A binder for this site on the bacterial CRISPR-associated protein Csx16 faces a mixed chemical problem. An exposed strand edge offers backbone hydrogen bonds amid arginines and glutamates, while a largely hydrophobic surface lies alongside. The structures and binding effects described here are all computed estimates, untested by experiment.

Target sequence: MTVWLVSRHPGAGEWVRRQGIRVDRQVEELDPAQVAAGDVVLGTLPLHLAAAVCERGARFWALSLDVPREWRGRELSAGDMDRLGARLEEFRVERRPGTRPEPAAAGEEEGR

Starting minibinder, 82 residues: SKRRDYYLVEKNGEPQGAYPMRDKDGELVELSLSHSLAIAEEVAELFKASGGKTFADFDAFAEENADRLNAIADRYIALERQ

Folding the sequences together gives this model.
């Protein structure tokens, strides 16, 4: 089991460790092909990567903050993150197709 | 034809919502987690206001409210692209 931290904030690793959580690897960008079933991923992912992580049998914990508008884009220390209400919340993300089937002309499709 | 491909999102084991994987032109989108969570939060408020509690309720809600869900998603897609 590998515990990944995905964050661009230098303070995120320290903050996570202050919660008593082991971090085995910290990366700015996650390659989901490196994630094994039973792994734990912490931090920030776009939905398509969160879905990929969950599909591989890993757990995903988003690092959530209440960032005021004037703070957007700033580098945050672990102390800043505490002040902004940083927390870990488990998310599960699944892909679902829409309700519109692809139209197909009858008789033009060979068997599948 | 109103519901797009979407991500179904649970937070701490509770259904939060669904929103399109694609923009209005059918192109796949990549949203930051903060914008994705903001969509999920707005959708969850609408879902709760409708009386929904389960994924079965959410699927029906999403079918009935696809235009509203698409509008929420499109707003945050526009913000992401600024």
């Amino acid at each position: 089991m590998t515990v990944w931290l995905v964050s661009r904030h230098p303070g995120a690793g320290e903050w996570v460790r202050r919660q008593g959580i082991r971090v085995d690897r910290q990366v700015e960008e996650l390659d989901p092909a490196q994630v094994a079933a039973g792994d734990v991923v912490l931090g920030t992912l776009p939905l398509h990567l969160a879905a990929a992580v969950c599909e591989r049998g890993a757990r995903f914990w988003a690092l959530s903050l209440d960032v005021p508008r004037e703070w957007r884009g700033r580098e945050l220390s672990a102390g800043d993150m505490d002040r902004l209400g940083a927390r870990l919340e488990e998310f599960r993300v699944e892909r679902r197709p829409g309700t519109r089937p692809e139209p197909a002309a009858a008789g033009e499709e060979e068997g599948r | 034809s109103k519901r797009r491909d979407y991500y179904l999102v649970e937070k701490n084991g509770e259904p939060q919502g669904a929103y399109p994987m694609r923009d209005k032109d059918g192109e796949l989108v990549e949203l930051s987690l903060s914008h994705s969570l903001a969509i999920a939060e707005e959708v969850a408020e609408l879902f709760k206001a409708s009386g929904g509690k389960t994924f079965a309720d959410f699927d029906a809600f999403a079918e009935e409210n696809a235009d509203r869900l698409n509008a929420i998603a499109d707003r945050y897609i526009a913000l992401e692209r600024q």

The binder's first strand pairs with the target's edge: binder Tyr6, Leu8 and Glu10 make backbone hydrogen bonds with target Arg96, Glu94 and Arg92, respectively. The binder's first helix meets target Leu47, Phe60, Ala62 and Phe91. Each variant carries changes to the binder and is compared with the working design, the best one so far.

Is E10D good or bad for binding? Very bad, by prediction. Binder Glu10 pairs with target Arg92 and rests against it, whereas the variant has no reliable placement on the target. Aspartate keeps the charge but is shorter and a poor strand former, which may unsettle the pairing.

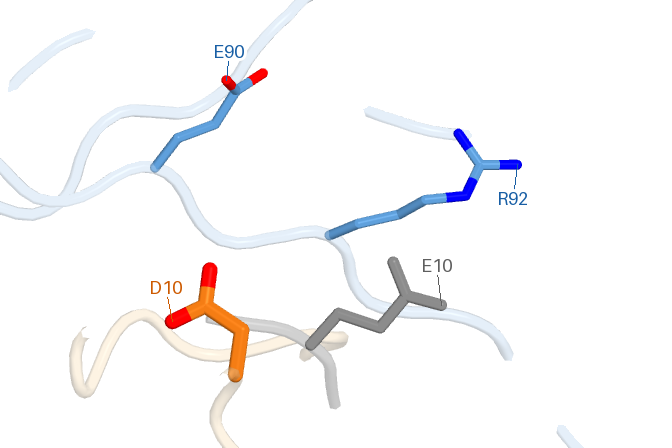
E10D laid onto the earlier pose, with the old side chain gray, the new one orange, and target Glu90 and Arg92 blue. Dashes in these pictures mark polar contacts in a single prediction; the text counts only contacts that most of the models share.

Does Y7F improve or worsen binding? Neither; it looks neutral in the model and is not kept. Like the tyrosine, binder Phe7 nestles among target Leu47, His48, Ala51, Val93 and Arg95, suggesting that the hydroxyl adds little. Elsewhere, binder Asn12 loses a hydrogen bond to target Glu90.

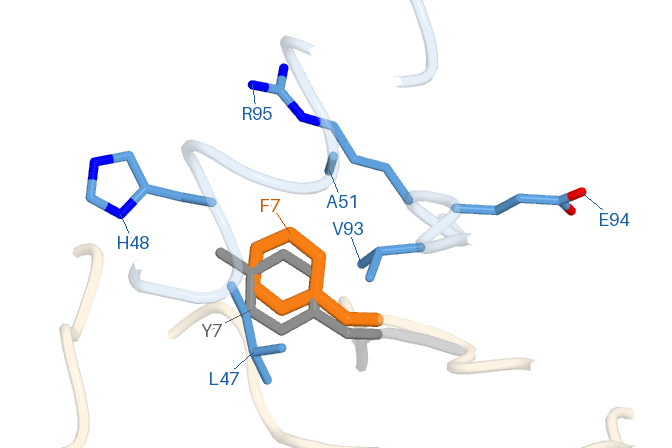
Y7F with target Leu47, His48, Ala51, Val93 and Arg95.

Would you expect D5I to loosen the binder's hold? Yes, the predicted hold loosens greatly. Binder Asp5, in the loop before the first strand, hydrogen-bonds to the backbone of target Gly98. Isoleucine's hydrocarbon side chain cannot do so, which may be why no dependable complex emerges.

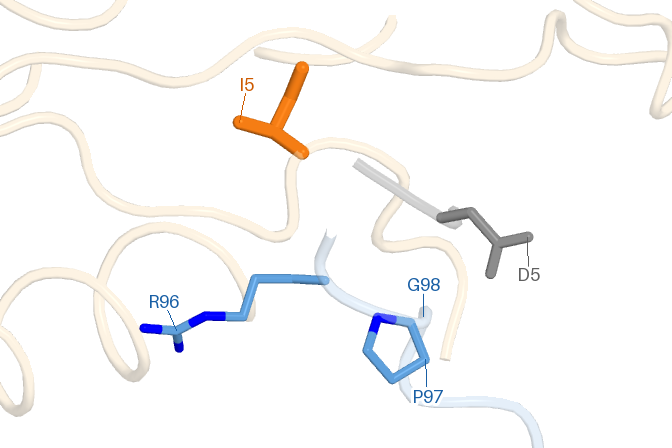
D5I laid onto the earlier pose, beside target Arg96, Pro97 and Gly98.

What is the expected outcome of R3G? Probably diminished binding. Binder Arg3 lies against target Thr99, and with glycine the binder's position becomes uncertain. Removing the side chain may both cost that contact and make the loop too flexible.

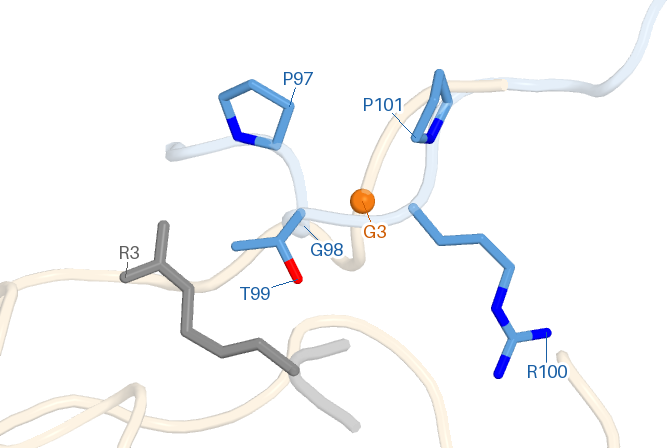
R3G laid onto the earlier pose, near target Pro97 through Pro101.

What does L8F/M21L/S36A/I39L do to binding? It is predicted to impair it severely. Binder Leu8, Met21 and Ser36 originally touch target Arg96, Arg95 and Leu47, respectively, while binder Ile39 has no steady partner on the target. The changes are chemically modest, yet together they leave no trustworthy complex, and none can be blamed alone.

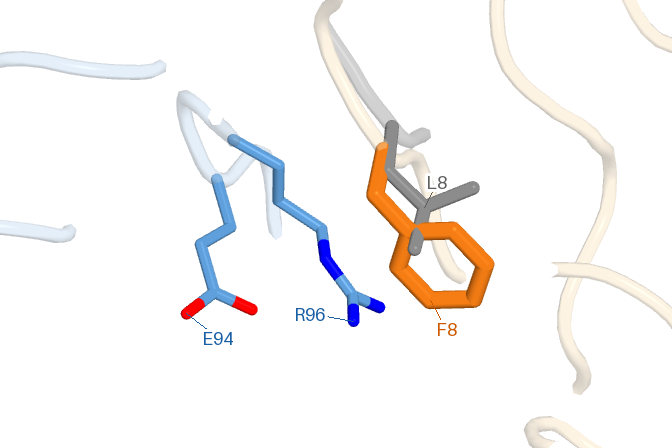
L8F with target Glu94 and Arg96.

Good or bad for binding: L33Q? Good, according to the model, and this variant becomes the working design. On the binder's first helix, Leu33 contacts target Phe60 and Ala62, whereas Gln33 meets target Thr44. A longer side chain that does not branch until its tip may reach that loop more easily. The gain comes despite lost contacts between binder Tyr7, Val9 and Asn12 and target Leu47, Val93 and Glu90, respectively.

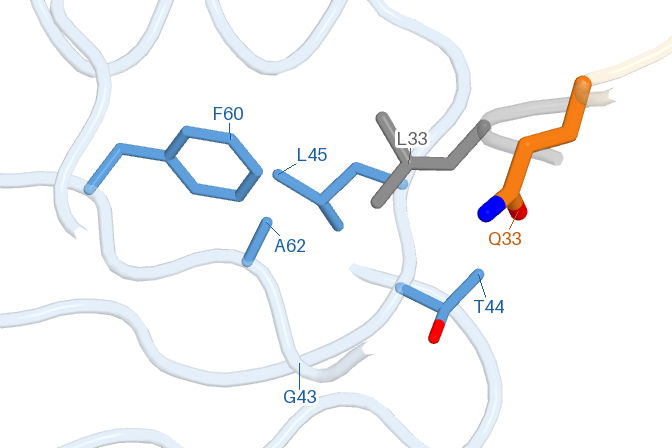
L33Q with target Gly43, Thr44, Leu45, Phe60 and Ala62.

Can you tell whether L8Y improves or worsens binding? It is predicted to do neither, so leucine stays. Binder Tyr8 keeps both the backbone bond to target Glu94 and the contact with target Arg96. The three contacts lost with L33Q return, but binder Glu10 no longer rests against target Arg92.

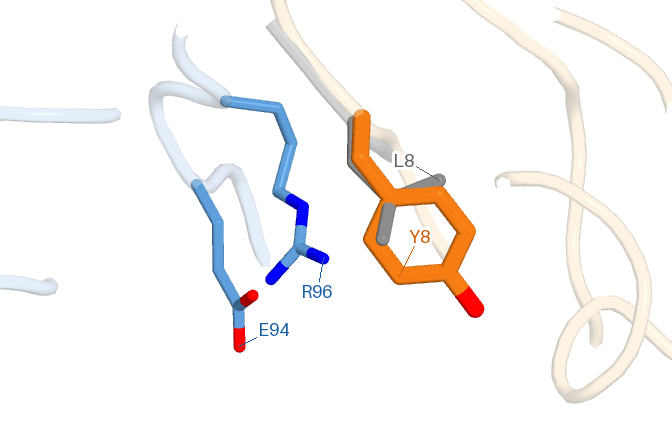
L8Y with target Glu94 and Arg96.

Should D5Y loosen the binder's grip? Yes, the modeled grip weakens. In the working design, binder Asp5 bonds to target Gly98 and also forms a salt bridge with target Arg100. Uncharged tyrosine finds no steady partner, and the binder shifts, its Tyr6 leaning on target Thr99 instead of Arg96. The aspartate plausibly helps keep this end aligned.

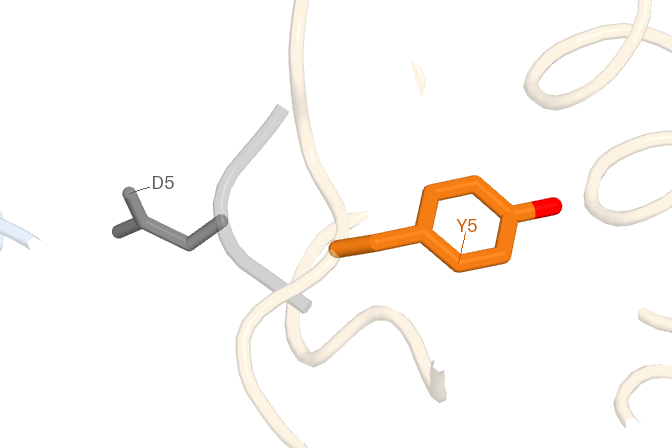
D5Y, with the old binder laid onto the new pose and no target residue close enough to draw.

What outcome is expected from R4M/D5N/E10D/M21Q? Probably much weaker binding. Beforehand, binder Arg4 grazes target Arg96 and Gly98, binder Met21 touches target Arg95, and binder Asp5 and Glu10 form salt bridges with target Arg100 and Arg92. The variant cannot be placed reliably. E10D is a suspect, given its earlier result, but its share is not isolated here.

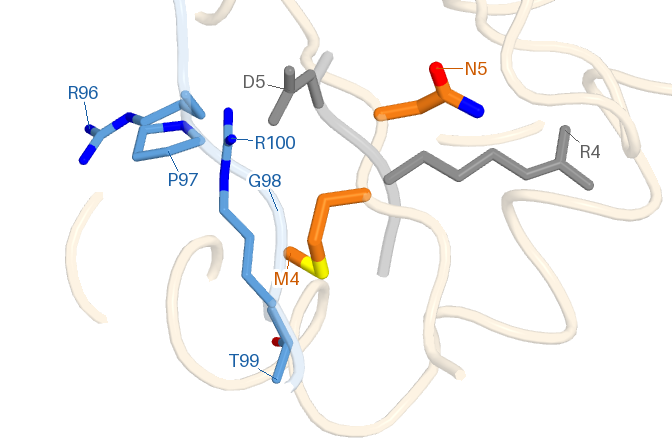
D5N and R4M laid onto the earlier pose, beside target Arg96 through Arg100.

How does E10V affect binding? It enhances predicted binding and joins L33Q in the working design. Binder Val10 gives up the salt bridge with target Arg92 but keeps the backbone bond and close contact, while binder Gln33 gains contact with target Ala62. A compact, beta-branched residue may suit this strand well enough to outweigh the lost charge pair.

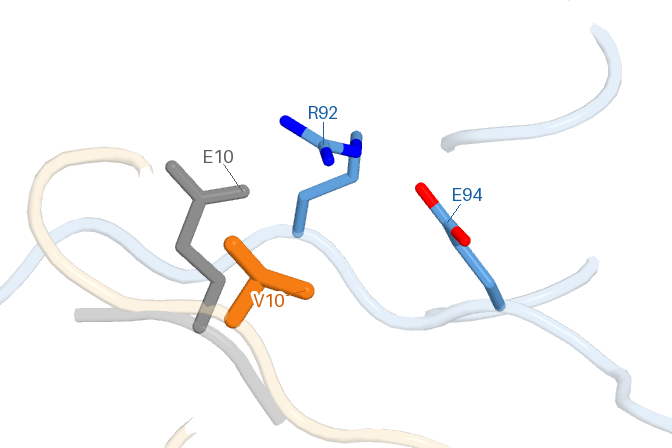
E10V with target Arg92 and Glu94.

Is P15L good or bad for binding? The prediction is very bad. Neither proline nor leucine at this position in the binder's second strand touches the target steadily, so contacts do not explain the result. Proline's rigid ring may help shape the binder itself.

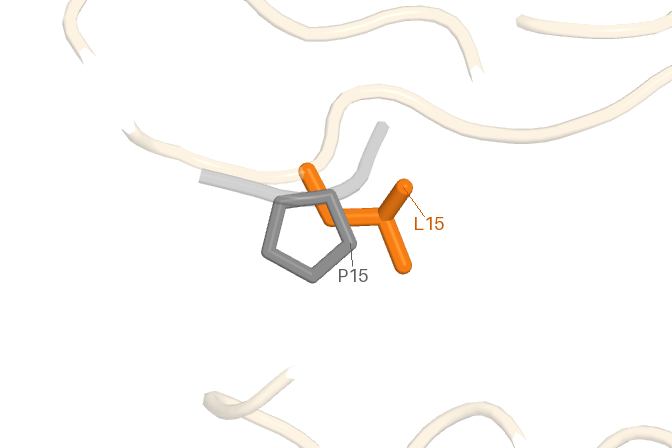
P15L, with the old binder laid onto the new pose and no target residue near enough to show.

Will V10F improve or worsen binding? It worsens computed binding sharply. Binder Phe10 retains valine's interactions with target Arg92, and binder Tyr7 even regains target Leu47, so the contacts offer no explanation. Both residues favor strands, which hints that size or shape also matters here.

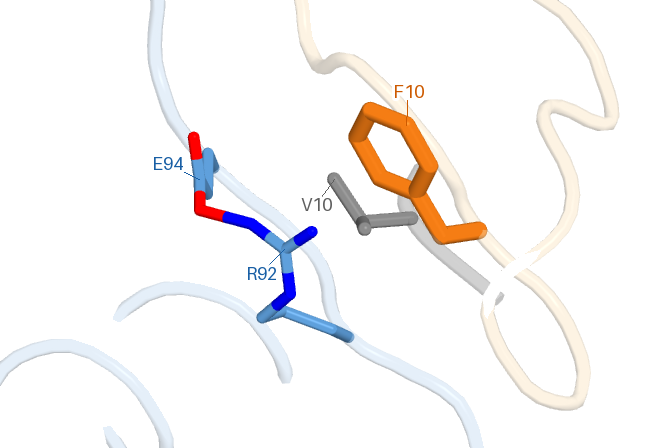
V10F with target Arg92 and Glu94.

Would you expect N70L to loosen the hold on the target? Yes, it loosens in the model. This position on the binder's second helix makes no steady target contact before or after. Any effect of trading a polar amide for a hydrocarbon is presumably indirect.

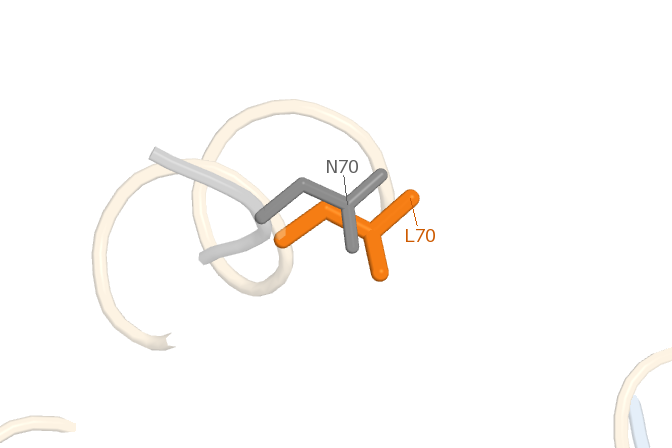
N70L, with no target residue close enough to draw.

What is the expected outcome of V10D? Probably a steep loss of binding. Binder Val10 pairs with target Arg92, but with aspartate no convincing bound arrangement appears. This echoes E10D and suggests that a nearby positive charge cannot make up for aspartate's poor fit in a strand.

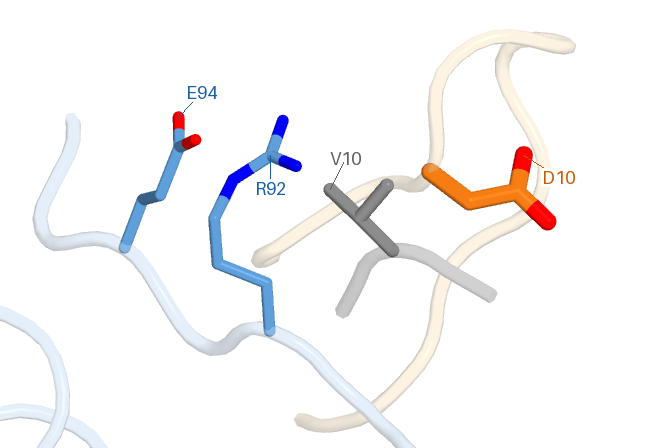
V10D laid onto the earlier pose, beside target Arg92 and Glu94.

Can you explain what D5N/Y7L/L8G/E30Q does to binding? It greatly impairs predicted binding. Binder Asn5 keeps the bond to target Gly98 and adds one to Glu102, but loses the target's Pro97 contact and Arg100 salt bridge. Binder Leu7 trades target Ala51 for Leu47, and binder Gly8 still pairs with target Glu94 but has no side chain to lay on Arg96. Binder Gln30 only brushes target His48, and binder Gln33 leaves target Ala62. Several losses may be adding up.

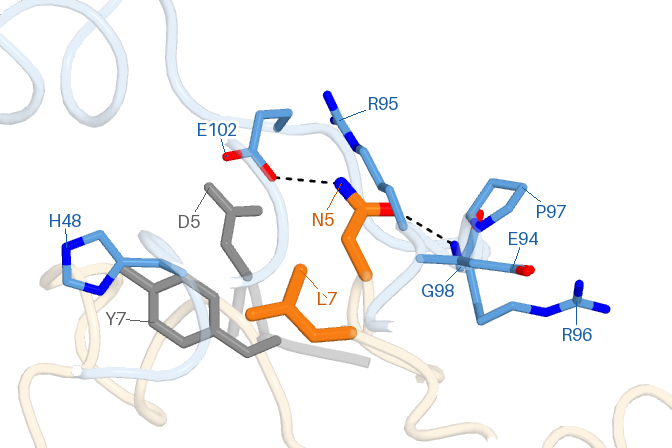
Y7L and D5N with target His48, Glu94 through Gly98, and Glu102.

Good or bad for binding: R4Y/Y7H/V10Y/D59E? Very bad, as modeled. Binder Tyr4 merely skims the target's loop, and binder His7 keeps the tyrosine's partners. Binder Tyr10 and Tyr19 gain hydrogen bonds to target Glu94 and His48, while binder Glu59 loses aspartate's salt bridge with target Arg96. That loss, the smaller polar ring at position 7 or the bulk at position 10 could each contribute.

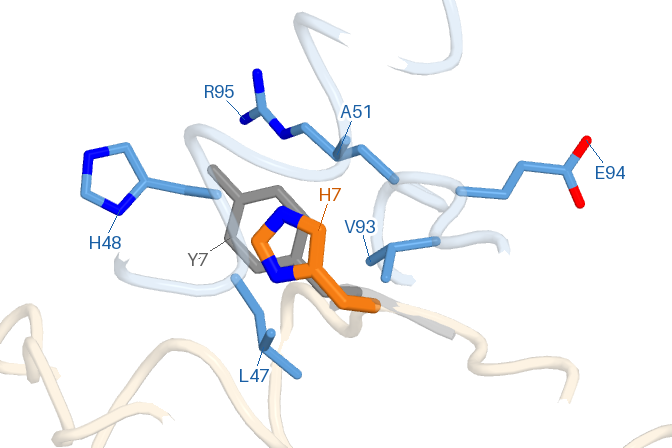
Y7H with target Leu47, His48, Ala51, Val93 and Arg95.

Does R3V/Y7H/V10R/Q33L improve or worsen binding? It is predicted to worsen it greatly. In the working design, binder Gln33 touches target Thr44 and Ala62 and hydrogen-bonds to the backbone of target Leu45 and Leu63, bonds a leucine side chain cannot make. The other changes alter the residues facing target Thr99, His48 and Arg92, the last now confronted with a like charge. With four changes and no reliable complex, the cause stays open.

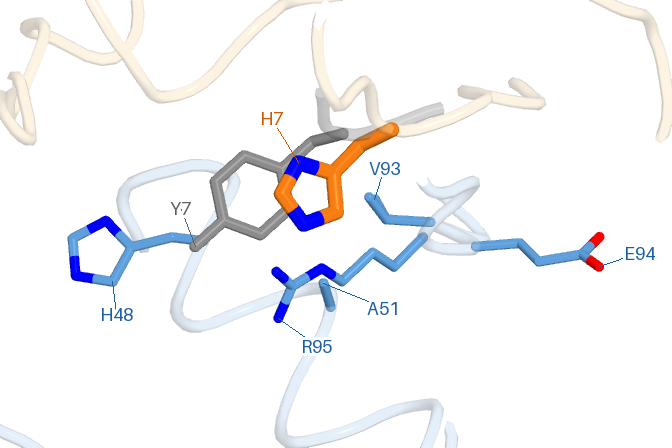
Y7H with target His48, Ala51, Val93, Glu94 and Arg95.

Would you expect Q16H/D25N/Q33M/E63D to loosen the binder's hold? No, the predicted hold tightens, and all four changes are kept. Binder Met33 gives up glutamine's hydrogen bonds but lies against target Thr44, Leu45 and Ala62. Binder His16 newly grazes target Phe91, binder Asn25 has no steady contact, and binder Asp63 skims target Thr99 as glutamate does. Binder Met21 loses contact with target Arg95. Methionine's flexible, nonpolar chain may fit its niche well, but no single change can take the credit.

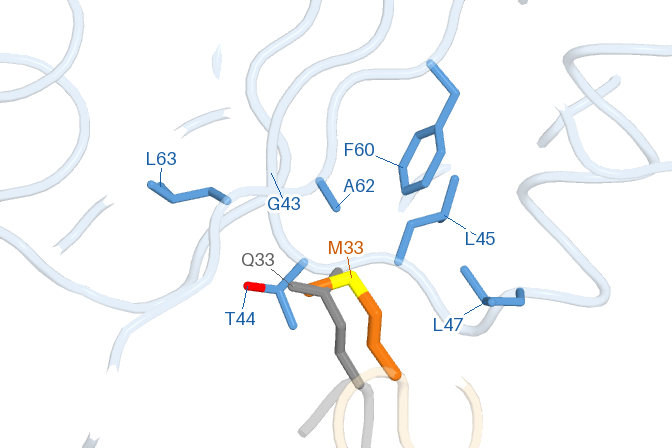
Q33M with target Thr44, Leu45, Leu47, Phe60, Ala62 and Leu63.

This last variant is the best overall. It carries E10V/Q16H/D25N/L33M/E63D relative to the start and is predicted to bind far better, with a confidently modeled interface.

Final sequence: SKRRDYYLVVKNGEPHGAYPMRDKNGELVELSMSHSLAIAEEVAELFKASGGKTFADFDAFADENADRLNAIADRYIALERQ

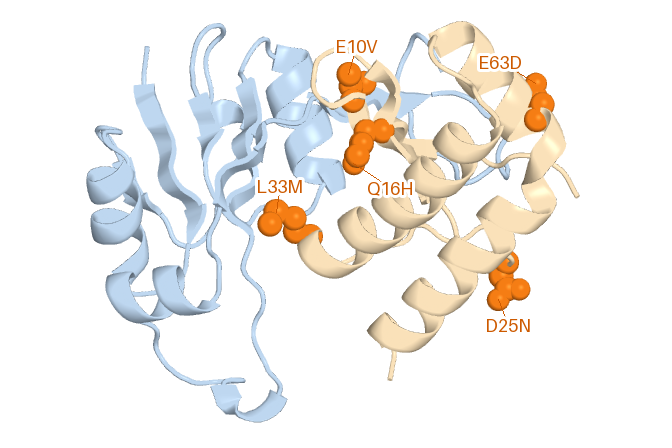
The whole final complex, with the target pale blue, the binder pale orange and side chains that differ from the start as orange spheres.

The predictions favor a binder whose first strand pairs with target Arg96, Glu94 and Arg92 through binder positions 6, 8 and 10. Position 10 does best with compact valine and badly with aspartate or phenylalanine. Position 8 accepts leucine or tyrosine, and position 7 accepts tyrosine or phenylalanine against target His48, Ala51, Val93 and Arg95. In the binder's preceding loop, Asp5, bonded to target Gly98, is preferred to isoleucine or tyrosine, and Arg3 to glycine.

At binder position 33, the models favor a long, flexible side chain that reaches target Thr44: glutamine, or methionine with its accompanying changes. Binder Val9, Lys11, Tyr19 and Leu37 cover target Phe91 and Leu47, with Lys11 also bridging to target Glu89, though no variant probes them. Finally, the predictions argue against leucine in place of binder Pro15 or Asn70, even though neither steadily touches the target.